# Nanobody mutations against a phage-related protein from [Eubacterium] siraeum

How do you cover a surface where greasy and polar groups sit side by side? That is the problem posed by our target, a phage-related protein from [Eubacterium] siraeum, or possibly one domain of it. The site combines a loop rich in leucine and proline, a helix and neighbouring strands, with an aspartate, serines and a glutamine among the hydrocarbon. A binder has to bury the nonpolar parts while leaving the polar ones with partners or water.

Here is the target: MAKNLIWVKGVLLPPPDIDGYNATRCKTWEPNTGRNAAGTTVGSILCWKYKIELKWSFLTEAQVKSLRNLFENKPDYFAVKFDYDGEYKEITAYSTDLTATGKLYAGSGYYYKSVSINLIER

And here is our starting binder, a nanobody: QVQLVESGGGLVQPGGSLRLSCAASGFTVSDYWMYWVRQAPGKGPEWLSHMLPRSNIKKYTDSVKGRFTISRDNAKNTLYLQMNSLKPDDTAVYYCVALSPDDAFEQYWGQGTQVTVSS

Every structure and binding effect we discuss is computed, and none has been measured. Numbering is sequential along each chain, with no antibody scheme applied.

At the start, the binder's CDR3 loop lies against the target's Val11 to Pro14 stretch and the helix carrying Gln63, Ser66, Leu67 and Leu70. CDR2 faces the target's Asp17, Ser57 and Phe58, while framework residues cover its N-terminal end. Each trial mutates the best design so far, which we call the parent, and is compared with it.

Trial 1. Following Ser100Pro and Asp103Ser, both in CDR3, the complex shows greatly impaired predicted binding. In the parent, the backbone of Ser100 hydrogen-bonds to the target's Gln63, while Asp103 only grazes Gln63 and Ser66. The variant cannot be placed reliably on the target. Proline removes a backbone NH and restricts the chain, so it could disturb this loop, but this trial alone cannot separate the two mutations. We keep the parent.

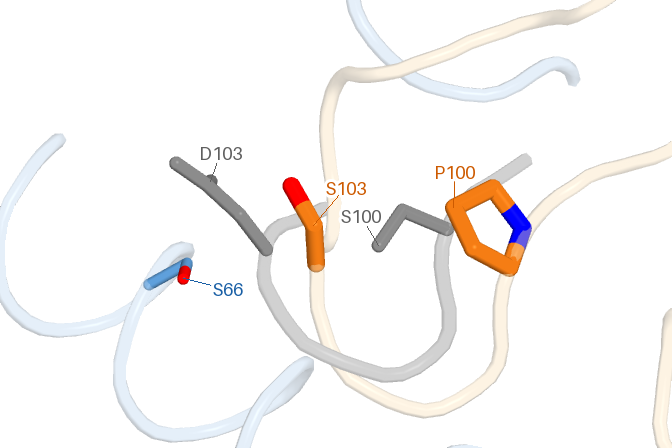
Ser100Pro and Asp103Ser with the target's Ser66, with old side chains in gray, new ones in orange and target residues in blue. In every panel, a dashed line is a polar contact in that particular model; the text counts only contacts that most of the models share.

Trial 2. Variant Asp103Asn is predicted to be roughly affinity-preserving. Asparagine keeps the shape of aspartate without its charge, and it brushes the target's Gln63 and Ser66 just as lightly. Elsewhere, the binder's Lys59 loses its hydrogen bond to the target's Ser57, with no evident cost. The negative charge at 103 seems dispensable, but removing it gains nothing, so the parent stays.

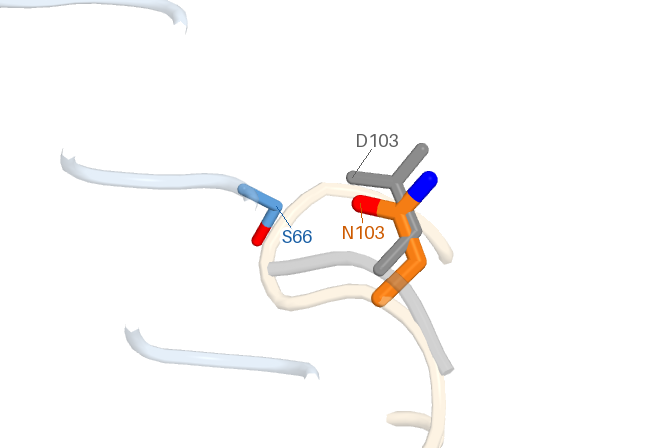
Asp103Asn with the target's Ser66.

Trial 3. The Leu99Arg variant, modelled with the target, appears to be a far weaker binder. Leu99, in CDR3, rests against the ring of the target's Pro14, hydrocarbon against hydrocarbon. With arginine there, no dependable binding arrangement emerges. A likely reason is that a long, charged side chain must give up water here, and a proline ring offers nothing to compensate. We keep leucine.

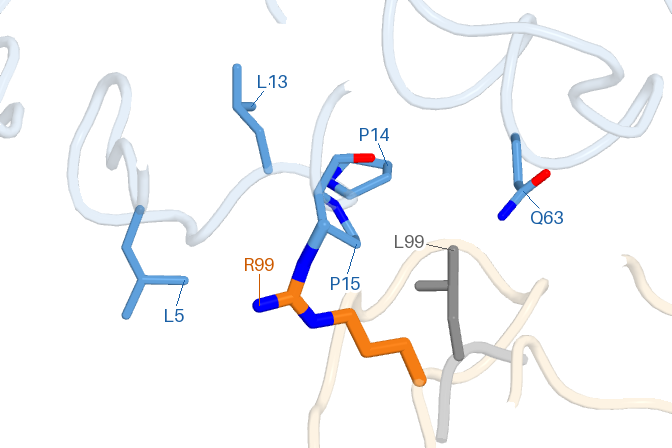
Leu99Arg with the target's Leu5, Leu13, Pro14, Pro15 and Gln63.

Trial 4. Pro101Phe in the binder's CDR3 sharply weakens predicted binding. The parent's proline makes a backbone hydrogen bond to the target's Thr60, whereas the variant's position on the target is too uncertain to read contacts from. Phenylalanine can make backbone bonds too, so we might suspect the loss of proline's rigidity, or a ring too large for the space. Proline stays.

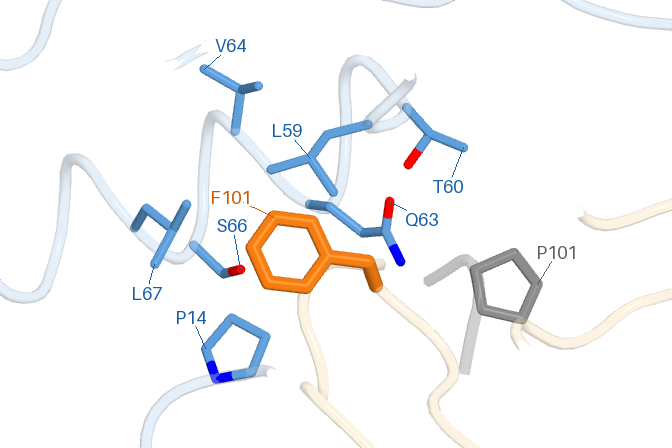
Pro101Phe laid onto the parent's pose, with the target's Pro14, Leu59, Thr60, Gln63, Val64, Ser66 and Leu67.

Trial 5. Following Phe105Pro, modelled binding is severely impaired. Look at what this CDR3 phenylalanine does in the parent: it lies between the target's loop and helix, touching Val11, Leu13 and Pro14 on one side and Ser66, Leu67 and Leu70 on the other. The proline variant yields no trustworthy complex. Presumably proline is too short to fill this largely hydrophobic pocket, and it may also bend the loop. The parent is retained.

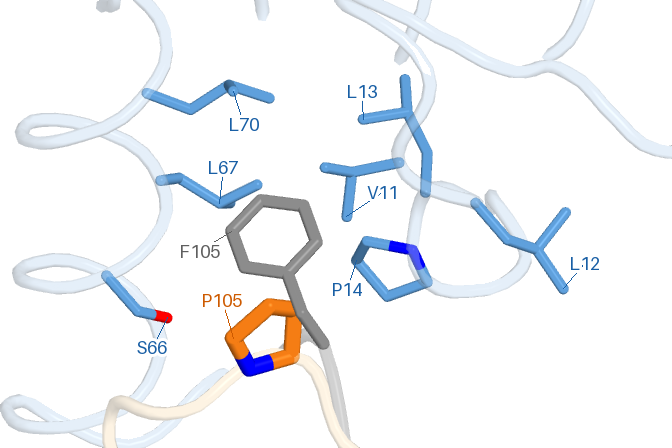
Phe105Pro laid onto the parent's pose, with the target's Val11 to Pro14, Ser66, Leu67 and Leu70.

Trial 6. Variant Phe105Tyr is predicted to be strongly affinity-lowering. The aromatic ring is still there, and we have added only a hydroxyl, yet again the binder finds no convincing placement. Among the target's Val11, Leu13, Leu67 and Leu70, that hydroxyl may lack either room or a hydrogen-bond partner. A substitution that looks conservative can be drastic in a close-fitting pocket. We keep phenylalanine.

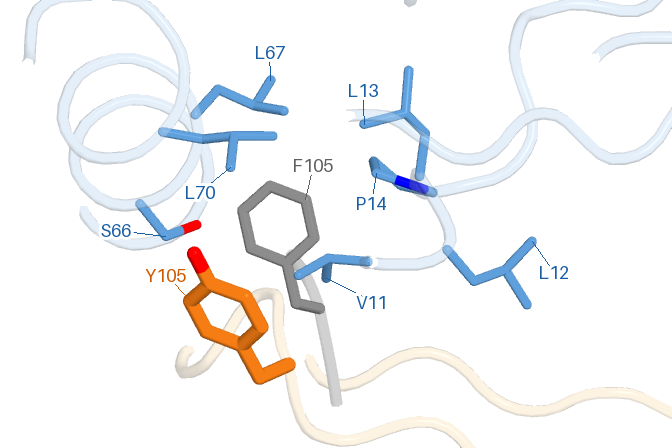
Phe105Tyr laid onto the parent's pose, with the target's Val11 to Pro14, Ser66, Leu67 and Leu70.

Trial 7. The Ala104Trp variant looks, in the model, like a much weaker binder. Ala104, next door in CDR3, tucks its methyl group against the target's Pro14, Gln63 and Leu67, while its backbone hydrogen-bonds to Ser66. With tryptophan, the complex is no longer well defined. The simplest inference is crowding, since an indole in the space of a methyl would push CDR3 away from the helix. Alanine stays.

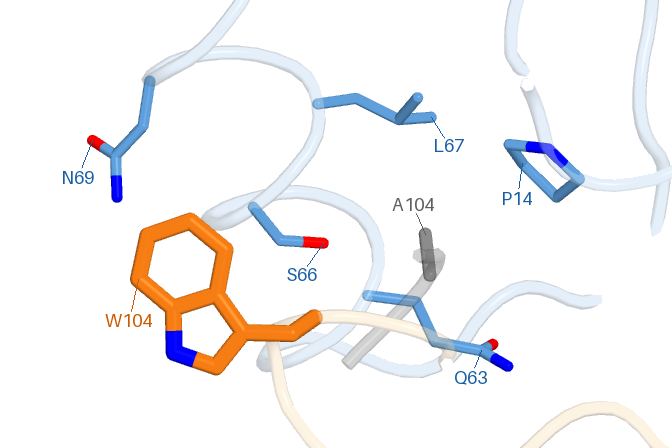
Ala104Trp laid onto the parent's pose, with the target's Pro14, Gln63, Ser66, Leu67 and Asn69.

Trial 8. Arg54Pro, in the binder's CDR2, strengthens predicted binding. Arginine touches the target's Ser108 and hydrogen-bonds to it. Proline gives that up and settles against the target's Ala106 and Tyr111, and the binder's His50 gains contact with the target's Asp17. A compact nonpolar ring plausibly suits a methyl and an aromatic neighbour better than a flexible, charged chain does, and it may steady CDR2 as well. This variant becomes the parent.

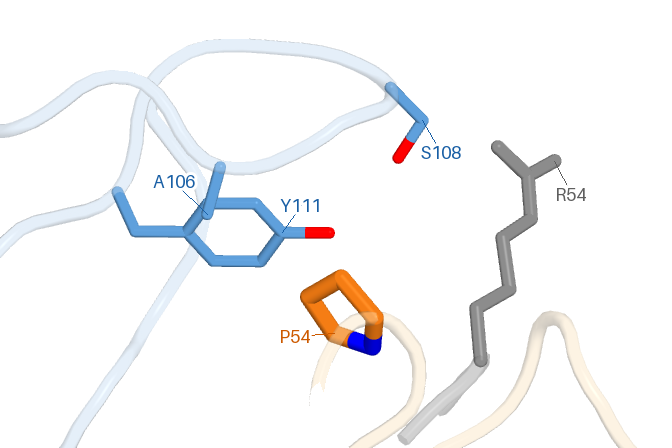
Arg54Pro with the target's Ala106, Ser108 and Tyr111.

Trial 9. Following His50Asn in CDR2 and Gln107Thr in CDR3, predicted binding is essentially unchanged. In the parent, His50 touches the target's Asp17, and Gln107 lies against its Leu12 while hydrogen-bonding to the backbone of Leu12 and Leu13. Neither replacement keeps a consistent contact. The contacts do not explain why this costs so little, though such polar groups may be nearly as well served by water. Neither mutation is carried forward.

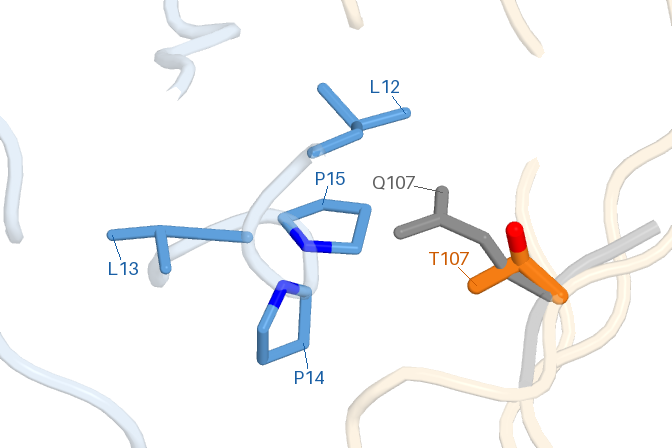
Gln107Thr with the target's Leu12, Leu13, Pro14 and Pro15.

Trial 10. Variant Asp103Phe is predicted to lower affinity greatly. In the current parent, Asp103 hydrogen-bonds to Ser66 on the target's helix, and with phenylalanine we get no reliable complex. Lost charge is an unlikely explanation, because asparagine was tolerated in the earlier parent. More probably, a bulky ring fits poorly at this polar edge or changes the shape of CDR3. Aspartate stays.

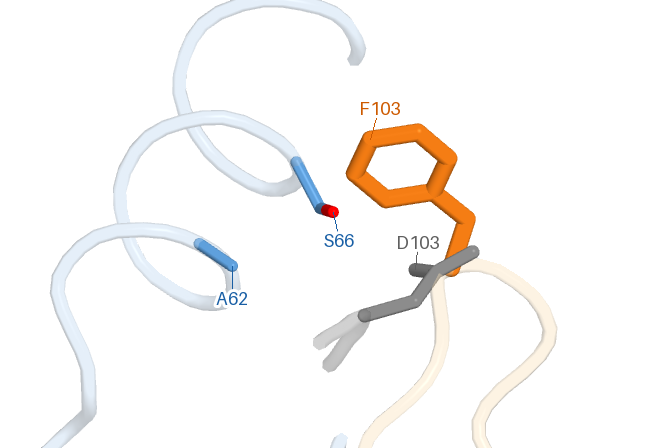
Asp103Phe with the target's Ala62 and Ser66.

Trial 11. The Asp103Tyr variant is also, by prediction, a far weaker binder. Tyrosine's hydroxyl could in principle replace aspartate as a partner for the target's Ser66, but it sits much farther from the backbone, and the binder again lacks a credible placement. Taken with phenylalanine, this points to aromatic bulk as the trouble. The parent is unchanged.

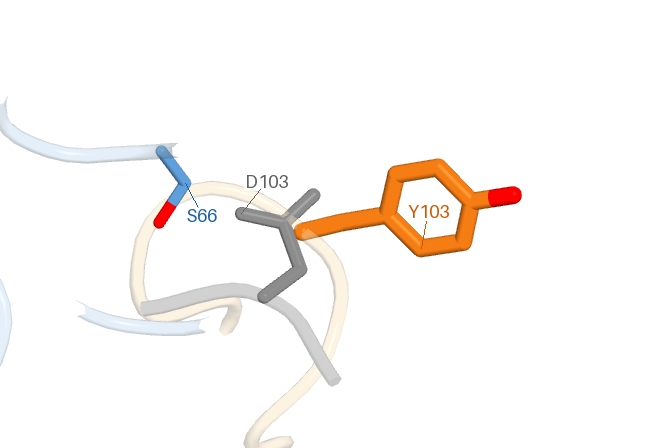
Asp103Tyr laid onto the parent's pose, with the target's Ser66.

Trial 12. Ala104Ile with Phe105Met in the binder weakens modelled binding, though less drastically than the earlier mutations at these positions. Isoleucine keeps alanine's contacts with the target's Pro14, Gln63 and Leu67 and reaches Leu59, but the backbone hydrogen bond to Ser66 is gone. Methionine still touches the target's Val11, Leu13 and Leu70, while losing Pro14, Ser66 and Leu67. The binder's His50 also leaves the target's Asp17. We cannot divide the blame, but hydrophobicity alone appears insufficient without the matching shape. We discard both mutations.

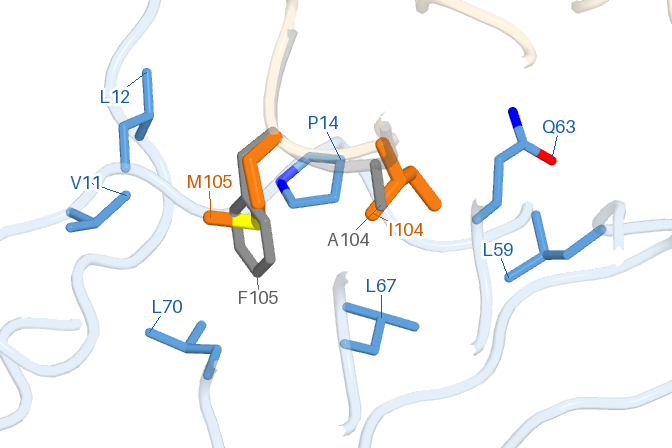
Ala104Ile and Phe105Met with the target's Val11, Leu12, Pro14, Leu59, Gln63, Leu67 and Leu70.

Trial 13. Following Asp103Ser on its own, the complex shows about the same predicted binding. The hydrogen bond to the target's Ser66 gives way to glancing contact with Gln63 and Ser66, and the binder's Ser55 picks up the target's Phe58. So that hydrogen bond seems optional, provided the side chain stays small and polar. This also makes Ser100Pro the likelier culprit in trial 1, although the parent was different then. We keep aspartate.

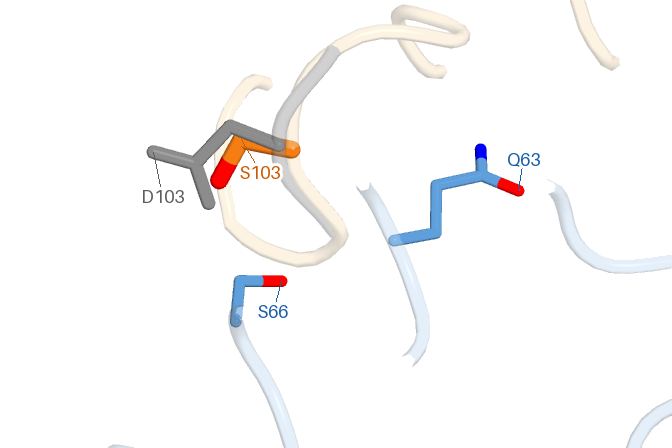
Asp103Ser with the target's Gln63 and Ser66.

Trial 14. The variant combining Trp33Ile in CDR1 with His50Met in CDR2 is predicted to be affinity-enhancing. In the parent, Trp33 hydrogen-bonds to the backbone of the target's Phe58 and lies against Phe58, Thr60, Gln63 and Tyr111. Isoleucine only skims the strand from Ser57 to Leu59. Methionine keeps histidine's contact with the target's Asp17 and extends to Ile18, while the binder's Gln107 loses its hydrogen bond to the target's Leu13 backbone. With so much contact surrendered, the gain is not easily explained. Methionine's nonpolar reach may help, or removing the indole may relieve crowding, but neither mutation is tested alone. Both go into the new parent.

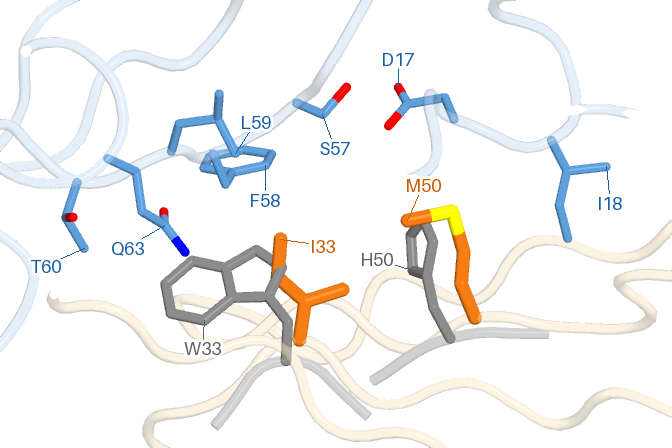
Trp33Ile and His50Met with the target's Asp17, Ile18, Ser57 to Thr60, and Gln63.

Trial 15. The Leu52Tyr variant, modelled in complex, appears to be a stronger binder. In the parent, this CDR2 leucine contacts only the target's Ser57. Tyrosine keeps that contact, adds Phe58 and hydrogen-bonds to Asp17. Nearby, the binder's Pro53 meets the target's Tyr111, and its Thr61 meets Ile18. Tyrosine probably suits this spot because both its parts find company: the ring has a surface to lie on, and the hydroxyl has a carboxylate. We carry it forward.

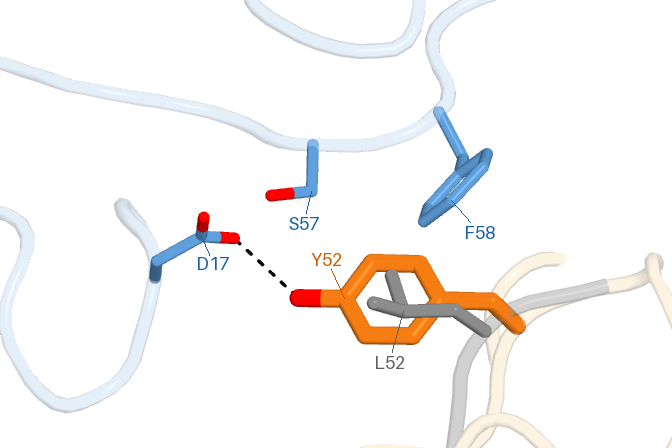
Leu52Tyr with the target's Asp17, Ser57 and Phe58.

That gives us the best design of the run, carrying Trp33Ile, His50Met, Leu52Tyr and Arg54Pro. It is predicted to bind far better than the start, with a confidently modelled interface.

Its sequence is: QVQLVESGGGLVQPGGSLRLSCAASGFTVSDYIMYWVRQAPGKGPEWLSMMYPPSNIKKYTDSVKGRFTISRDNAKNTLYLQMNSLKPDDTAVYYCVALSPDDAFEQYWGQGTQVTVSS

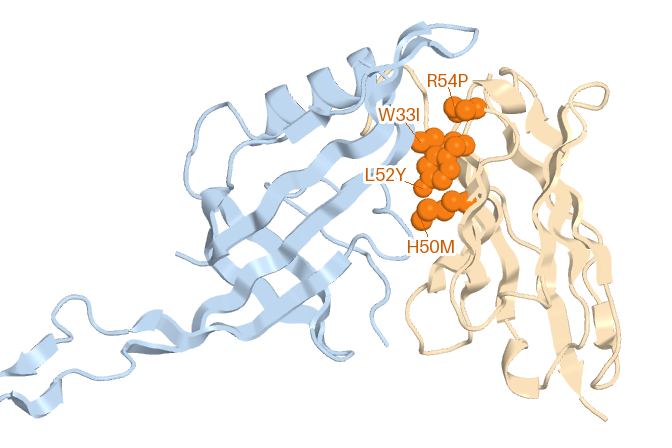
The whole final complex, with the target in pale blue, the binder in pale orange and side chains that differ from the start as orange spheres.

So what does this target want? In the binder's CDR3, the predictions favor a close fit: phenylalanine at 105 between the target's loop and helix, a small alanine at 104, and leucine at 99 against the target's Pro14. They favor keeping Ser100 and Pro101, whose backbones bond to the target's Gln63 and Thr60, and a small polar residue at 103. They disfavor arginine at 99, proline or tyrosine at 105, aromatic bulk at 101, 103 or 104, and probably proline at 100.

Around CDR2, where the gains arise, the predictions favor a compact proline at 54 beside the target's Ala106 and Phe58, tyrosine at 52 reaching Asp17, and methionine at 50 paired with isoleucine at 33. The binder's Lys59 keeps its salt bridge to the target's Asp17, and Tyr35, Pro45 and Trp47 between them cover the target's Leu5 and Pro15, though these positions are untested. Overall, the predictions favor nonpolar side chains sized to their space, with hydroxyls and charges placed where the target offers a partner.